The binding site on this ABM domain-containing protein poses a mixed chemical problem. Nonpolar side chains lie between a helical stretch and a strand, bordered by lysines and acidic residues, so a binder meets oily surface, backbone polar groups and charges of both signs within a small area.

Target sequence: MAVKAYLEITMQIPAENRKAAAKVYSDYRKPFLETIPGAESKALLVRDEDVQVLHGFDSIEHAEDYLKSEMFTKHVFPCLKPTWTADPEVRIFSVVG

Starting design, a 64-residue minibinder: SEEEEAEYLAEQLRFILKKDGFTDEEIEDVLEFMKRIYEQNKDELKNGSKGLASYLLSFVKKLQ

Backbone model:
Amino acid sequence: MAVKAYLEITMQIPAENRKAAAKVYSDYRKPFLETIPGAESKALLVRDEDVQVLHGFDSIEHAEDYLKSEMFTKHVFPCLKPTWTADPEVRIFSVVG
Amino acid sequence: SEEEEAEYLAEQLRFILKKDGFTDEEIEDVLEFMKRIYEQNKDELKNGSKGLASYLLSFVKKLQ
């Protein structure tokens, strides 16, 4: 396993929209892992305050490429947009160590 | 100029998304999100110092 980058998309999703957001995540989890270059892991993280999708990639370049991809731009983002109440935070990290 | 190039590329993205059937509101949501990704991560991106126009060009290339 060679995760070298993480992409964090953190969203303010009220309780009534959490099921819809989770469905988007589950519908695209397998296609993400199977078809997105460099995709290594994907997790849905939940707490009372927010929801985060944590994506592991083998490089920062592949994390950048995913955000520009047809899957994210034309499918994932438009389906998630109606579920949140504030602009999400998008952060890309290099793995050190 | 950088500003003029970025505006031109944003128009190309609008055209691409319009062809796929997105509404004007949906298109502006995607464009705003693209700009936010750039602003929040430009120091981490290998080519982030090249500016918004370069970032948008890579989007056009990926989506065409």
């Amino acid at each position: 396993m060679a995760v070298k980058a993480y992409l964090e998309i953190t969203m303010q999703i009220p309780a009534e929209n959490r099921k819809a957001a989770a469905k988007v995540y589950s519908d695209y989890r397998k296609p993400f892992l199977e078809t997105i270059p460099g995709a290594e892991s994907k997790a849905l993280l939940v707490r009372d305050e927010d929801v985060q999708v944590l994506h592991g990639f083998d490089s920062i370049e592949h994390a950048e490429d995913y955000l520009k991809s047809e899957m994210f731009t034309k499918h994932v983002f438009p389906c998630l947009k109606p579920t949140w109440t504030a602009d999400p935070e998008v952060r890309i990290f290099s793995v050190v160590g | 100029s950088e500003e003029e190039e970025a505006e031109y590329l944003a128009e190309q993205l609008r055209f691409i998304l319009k062809k796929d059937g997105f509404t004007d509101e949906e298109i502006e949501d995607v464009l705003e999100f693209m700009k936010r990704i750039y602003e929040q991560n430009k120091d981490e991106l290998k080519n982030g110092s090249k500016g918004l126009a370069s970032y948008l060009l890579s989007f056009v290339k990926k989506l065409q």

The binder's second helix runs across the nonpolar patch to the target's strand. Its first helix and the following loop meet target Lys74, while its third helix lies near target Lys68. The structures and all effects on binding described here come from computational prediction, and none is measured. Each trial makes one substitution in the parent sequence, meaning the best design so far, and is compared with it.

## Trial 1: position 33

Isoleucine in place of Phe33 sharply decreases predicted affinity. In the parent sequence, this second-helix ring sits against target Phe72, Phe77, Pro88 and Val90. The variant cannot be placed reliably on the target, so its contacts are unknown, but a smaller, branched side chain probably underfills the patch. Phe33 stays.

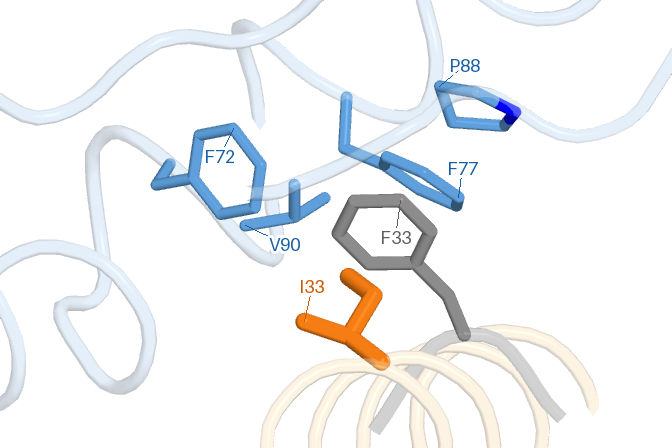
Isoleucine (orange) in place of Phe33 (gray), with target Phe72, Phe77, Pro88 and Val90 in blue. In every panel, a dashed line is a polar contact in that particular model; the text counts only contacts that most of the models share.

## Trial 2: position 63

With phenylalanine in place of Leu63, predicted affinity decreases. The leucine, in the third helix, rests on target Glu70 and Thr73, whereas the ring only grazes target Lys68 and Thr73. Binder Leu17, Phe22 and Tyr55 also lose contacts, although Asn41 gains one. The extra bulk may shift how the binder sits, and leucine is retained.

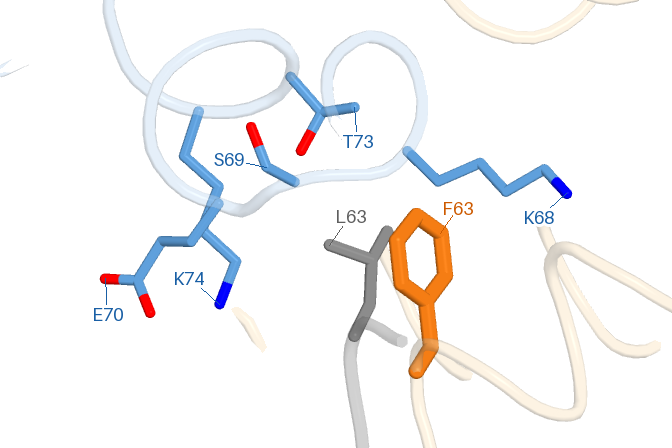
Phenylalanine in place of Leu63, near target Lys68, Glu70 and Thr73.

## Trial 3: position 33

Arginine in place of Phe33 causes a large decrease in predicted affinity and is set aside. Again, no dependable bound arrangement emerges. Arginine has length to offer, but its charge would be costly to bury among the target's phenylalanines. Together with the isoleucine result, this suggests a need for both bulk and nonpolar character.

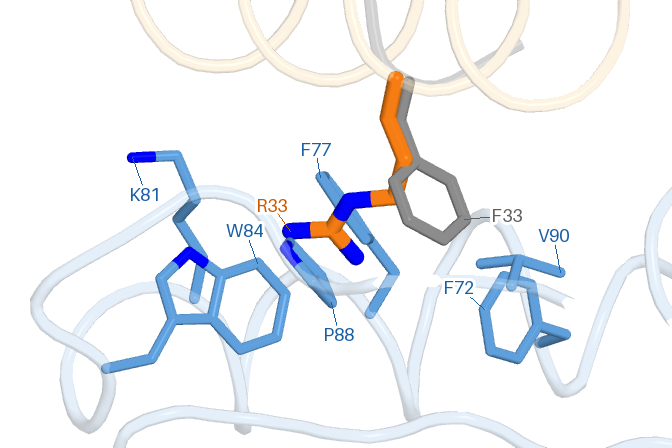
Arginine in place of Phe33, overlaid on the earlier design's pose, with target Phe72, Phe77, Lys81, Trp84, Pro88 and Val90.

## Trial 4: position 63

Tyrosine in place of Leu63 decreases predicted affinity. It touches target Thr73 and forms a hydrogen bond to it, but gives up the leucine's contact with target Glu70. Binder Leu17, Tyr55 and Lys62 lose contacts too. Both aromatic replacements seem to fit less well than leucine, which remains.

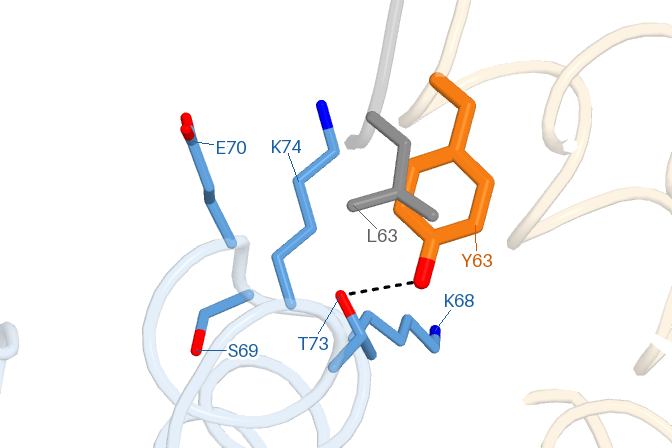
Tyrosine in place of Leu63, near target Lys68, Glu70 and Thr73.

## Trial 5: position 32

With arginine in place of Glu32, predicted affinity increases greatly. The glutamate, on the second helix, holds a negative charge close to target Asp87. Arginine forms a salt bridge there instead, and binder Arg36 gains one with target Glu89. Turning repulsion into attraction apparently outweighs the arginine's proximity to the positive target Lys81. Arg32 enters the parent sequence.

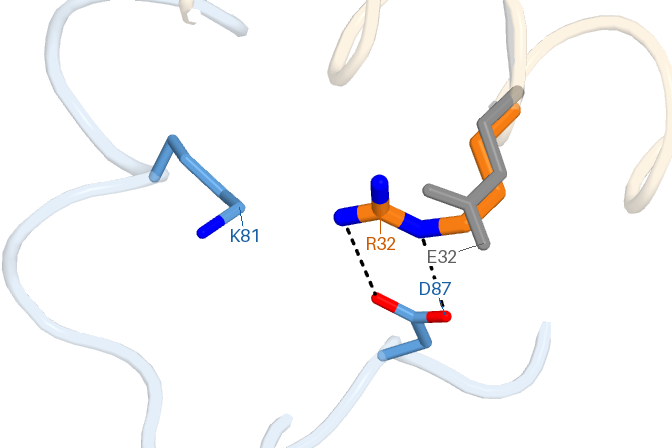
Arginine in place of Glu32, with target Lys81 and Asp87.

## Trial 6: position 45

Valine in place of Leu45 decreases predicted affinity. From the loop after the second helix, leucine reaches target Glu64, while the shorter valine makes no consistent contact. Binder Asn41 also loses its packing and hydrogen bond with target Ile92, and binder Arg36 leaves target Pro88. Leucine's reach may steady this end of the interface, and it is kept.

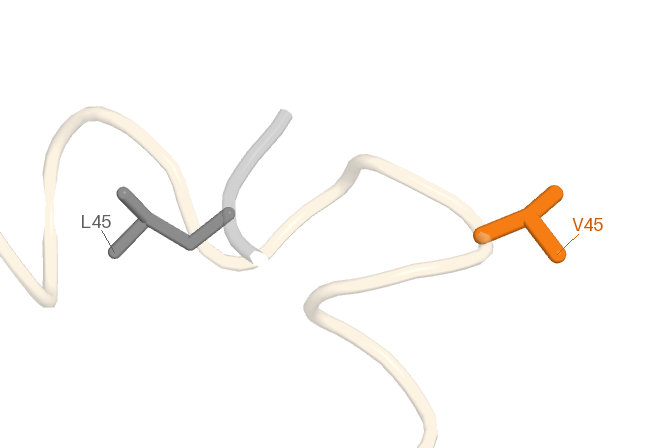
Valine in place of Leu45, with the old binder overlaid on the new pose and no target residue near enough to draw.

## Trial 7: position 22

Aspartate in place of Phe22 decreases predicted affinity steeply. The phenylalanine, in the loop after the first helix, lies against target Lys74 and Pro78. Aspartate trades that packing for a salt bridge with the lysine, and binder Leu17 and Leu63 lose contacts. An exposed charge pair probably cannot repay the lost nonpolar cover, so Phe22 stays.

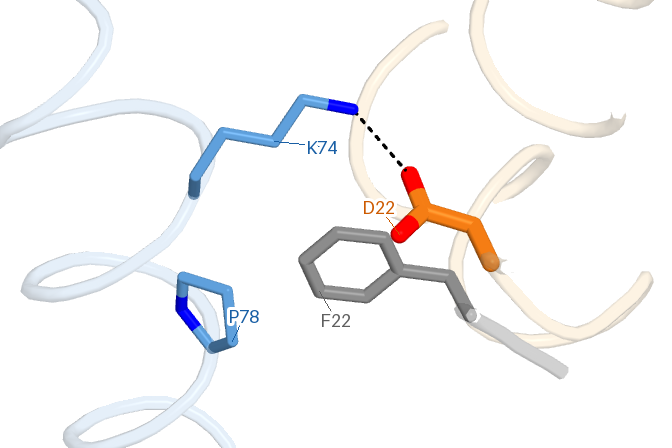
Aspartate in place of Phe22, with target Lys74 and Pro78.

## Trial 8: position 62

With aspartate in place of Lys62, predicted affinity decreases. This third-helix lysine lies along target Asp65 and Lys68. Aspartate forms a salt bridge with target Lys68 but also brings its negative charge near target Asp65. That repulsion may outweigh the new pairing, a reason to check every charged neighbour before reversing a charge. The substitution is dropped.

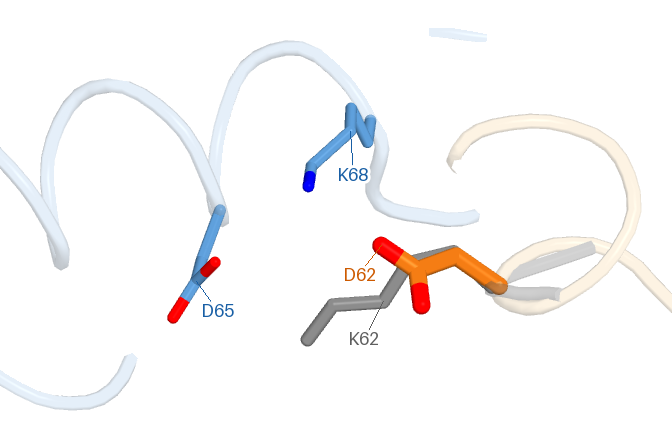
Aspartate in place of Lys62, with target Asp65 and Lys68.

## Trial 9: position 44

Leucine in place of Glu44 leaves predicted affinity essentially unchanged. At the end of the second helix, the glutamate only skims target Ile60, Glu64, Ile92 and Ser94. Leucine settles against target Ile92, but this contact is perhaps too peripheral to matter. The parent sequence keeps Glu44.

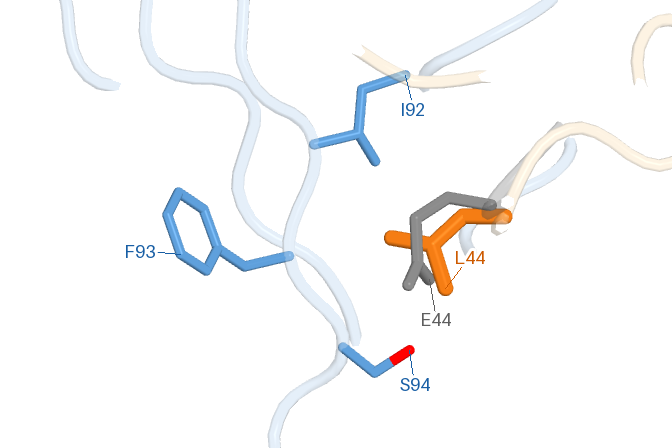
Leucine in place of Glu44, with target Ile92, Phe93 and Ser94.

## Trial 10: position 22

Tyrosine in place of Phe22 brings a large decrease in predicted affinity. It still touches target Lys74 and adds a hydrogen bond to target Thr73, but no longer rests on target Pro78. Binder Leu17 and Tyr55 lose contacts as well. Accommodating even one polar hydroxyl may displace the ring, and phenylalanine is retained.

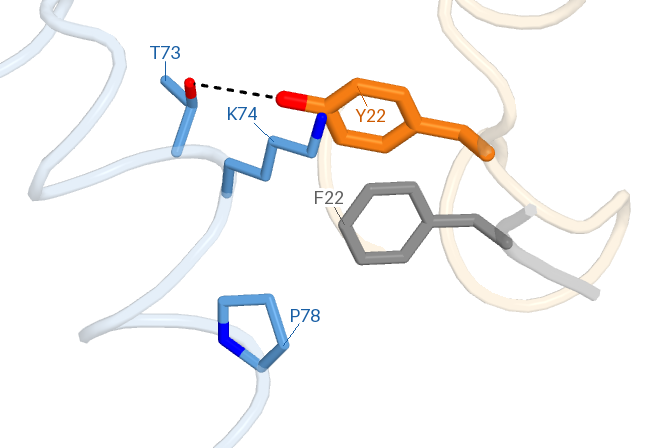
Tyrosine in place of Phe22, with target Thr73, Lys74 and Pro78.

## Trial 11: position 41

With phenylalanine in place of Asn41, predicted affinity stays about level. The second-helix asparagine hydrogen-bonds to the backbone of target Val90 and Ile92, while the ring simply leans on target Val90. Among other shifts, binder Arg36 loses its salt bridge with target Glu89. Nonpolar burial may roughly offset the lost polar interactions. Asn41 remains.

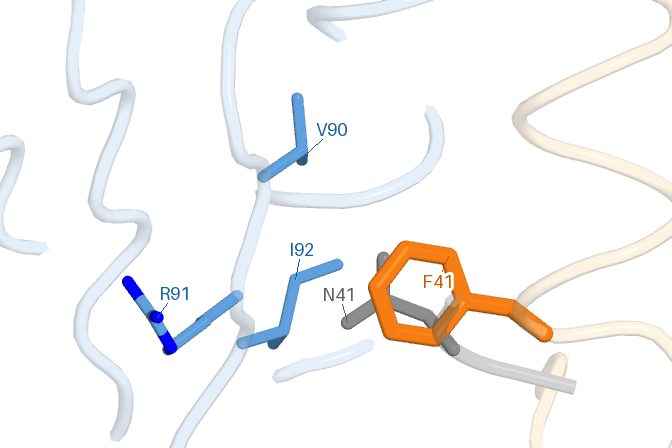
Phenylalanine in place of Asn41, with target Val90, Arg91 and Ile92.

## Trial 12: position 37

Tyrosine in place of Ile37 strongly decreases predicted affinity and is not kept. The isoleucine, one helical turn from binder Phe33, contacts target Leu67 and Val90. Tyrosine preserves these contacts, reaches target Ile92 and hydrogen-bonds to target Glu64. However, binder Leu17, Phe22 and Arg36 lose packing against target Lys74, Pro78 and Pro88, respectively. The larger ring may act as a wedge, gaining locally while loosening the wider interface.

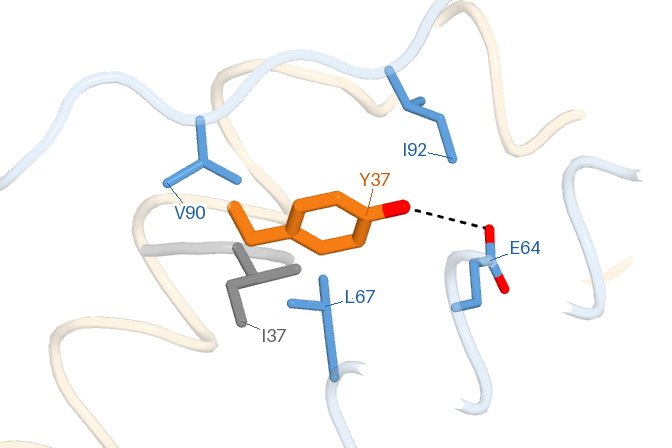
Tyrosine in place of Ile37, with target Glu64, Leu67, Val90 and Ile92.

## Trial 13: position 40

With asparagine in place of Gln40, predicted affinity decreases sharply. From the second helix, glutamine lies against target Glu89 and hydrogen-bonds to it and to the backbone of target Val90. Asparagine carries the same amide on a chain one methylene shorter and scarcely reaches target Glu89. Length therefore appears decisive, and Gln40 stays.

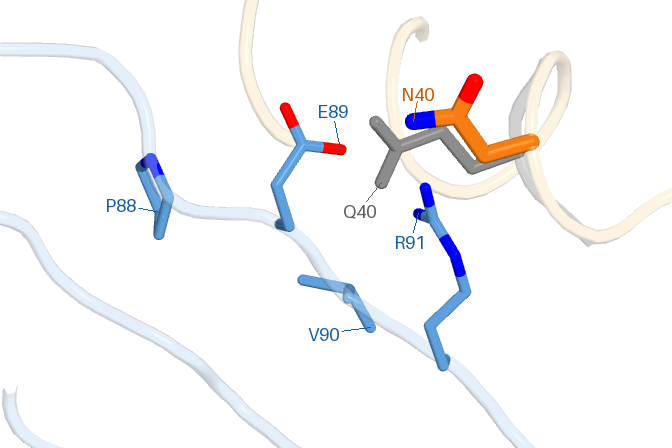
Asparagine in place of Gln40, with target Pro88, Glu89, Val90 and Arg91.

## Trial 14: position 22

Arginine in place of Phe22 greatly decreases predicted affinity. It touches target Pro78 and hydrogen-bonds to the backbone of target Lys74, but the ring's packing against that lysine disappears, as do contacts from binder Leu17 and Tyr55. Acidic, hydroxyl-bearing and basic replacements all fare poorly, suggesting a preference for a wholly nonpolar side chain. Phe22 is kept.

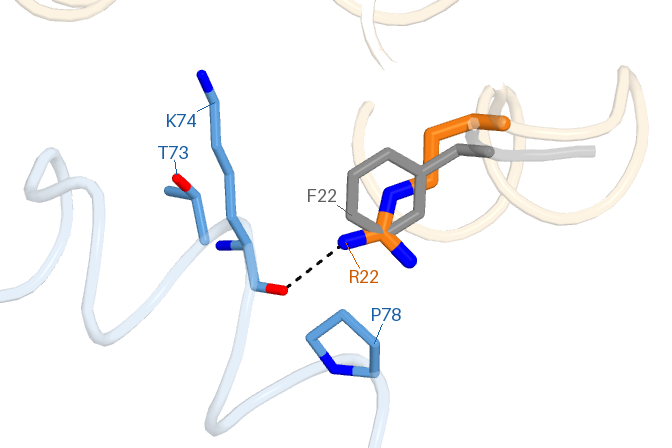
Arginine in place of Phe22, with target Thr73, Lys74 and Pro78.

## Trial 15: position 20

Leucine in place of Asp20 produces a large decrease in predicted affinity. The first-helix aspartate forms a salt bridge with target Lys74, which the uncharged leucine merely brushes. Contacts from binder Leu17, Phe22 and Tyr55 also fall away. The charge pair probably anchors this edge of the interface, and Asp20 remains.

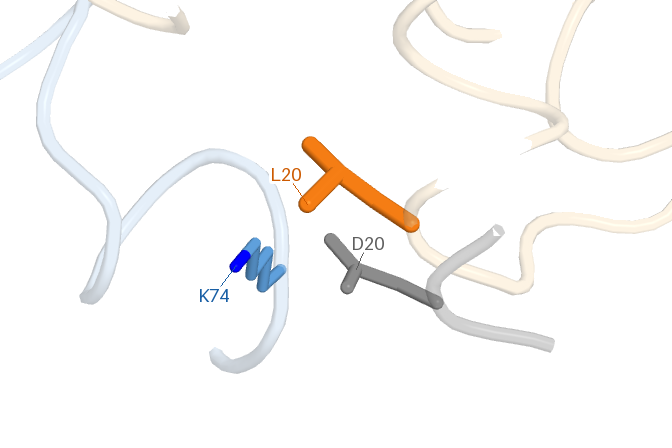
Leucine in place of Asp20, with target Lys74.

## Trial 16: position 30

Leucine in place of Val30 increases predicted affinity. The second-helix valine contacts only target Phe77, whereas leucine also extends to target Thr73, plausibly filling spare room beside the nonpolar patch. Binder Leu17 and Tyr55 lose their contacts with target Lys74 and Lys68 here too, so those losses alone are unlikely to explain the earlier decreases. Leu30 joins Arg32 in the parent sequence.

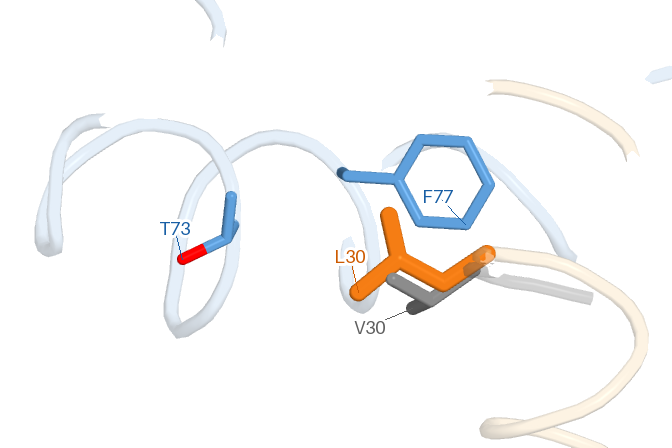
Leucine in place of Val30, with target Thr73 and Phe77.

## Trial 17: position 59

With tryptophan in place of Phe59, predicted affinity increases. The larger ring system, on the third helix, keeps the contacts with target Leu67 and Lys68 and adds target Thr73. Binder Phe22 now meets target Thr73 and binder Phe33 meets target Leu67, while binder Ser58 and Leu63 lose some packing. Broader coverage of the target's helical face likely accounts for the gain, and Trp59 is carried forward.

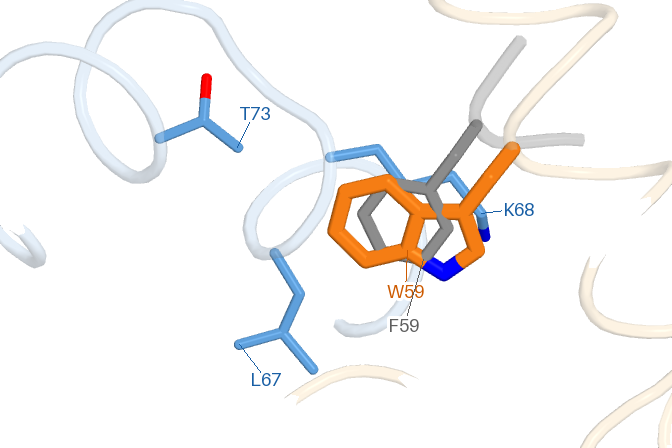
Tryptophan in place of Phe59, with target Leu67, Lys68 and Thr73.

## Trial 18: position 29

Proline in place of Asp29 makes no appreciable difference to predicted affinity. Early in the second helix, both residues touch target Phe77 and Lys81, but only aspartate forms a salt bridge with the lysine. In the variant, binder Arg32 no longer sits close to that lysine's like charge, which may compensate. Asp29 is retained.

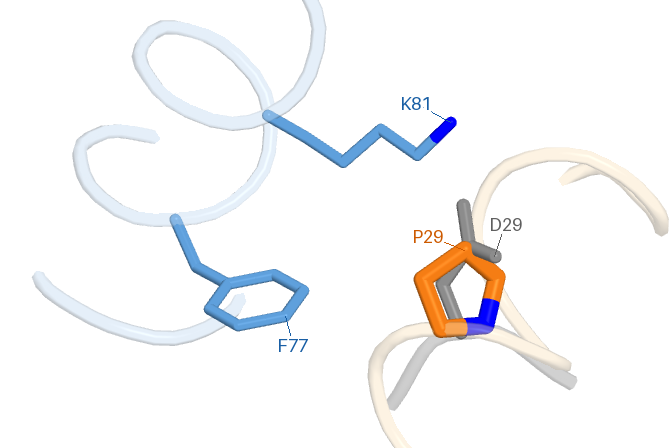
Proline in place of Asp29, with target Phe77 and Lys81.

## The resulting design and the target's preferences

The best design of the series carries leucine in place of Val30, arginine in place of Glu32 and tryptophan in place of Phe59. Its predicted affinity is far higher than that of the starting design, and its interface is modelled with confidence.

Final sequence: SEEEEAEYLAEQLRFILKKDGFTDEEIEDLLRFMKRIYEQNKDELKNGSKGLASYLLSWVKKLQ

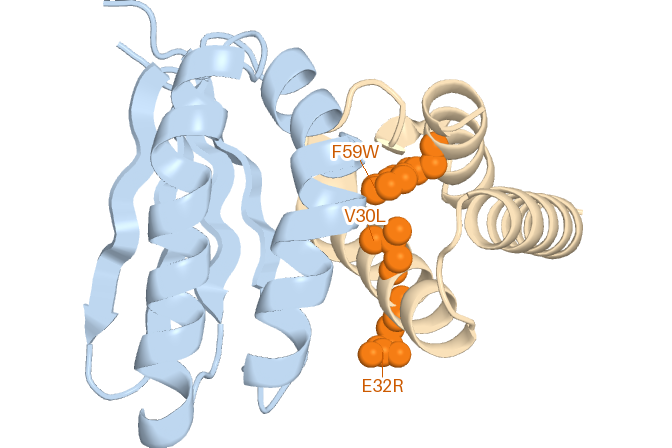
The whole final complex, with the target in pale blue, the binder in pale orange and the side chains that differ from the start as orange spheres.

The predictions favor a closely fitted nonpolar centre. Binder Phe33 covers target Leu67, Phe72, Phe77, Pro88 and Val90, with the compact Ile37 beside it. Larger nonpolar side chains are favored at binder positions 30 and 59, where leucine and tryptophan reach target Thr73. Phenylalanine is preferred at position 22, and leucine at positions 45 and 63.

Around that centre, the predictions favor matched charges and sufficient reach: an acid at binder position 20 for target Lys74, arginine at 32 for target Asp87, lysine over aspartate at 62, and glutamine at 40 for the target's strand. Positions 29, 41 and 44 each tolerate the one replacement tried, without benefit. The changes to avoid in the binder are shorter side chains at 40 or 45, a smaller or charged residue at 33, polar groups at 22, tyrosine at 37, aromatic rings at 63, and acids facing target Asp65 or Asp87.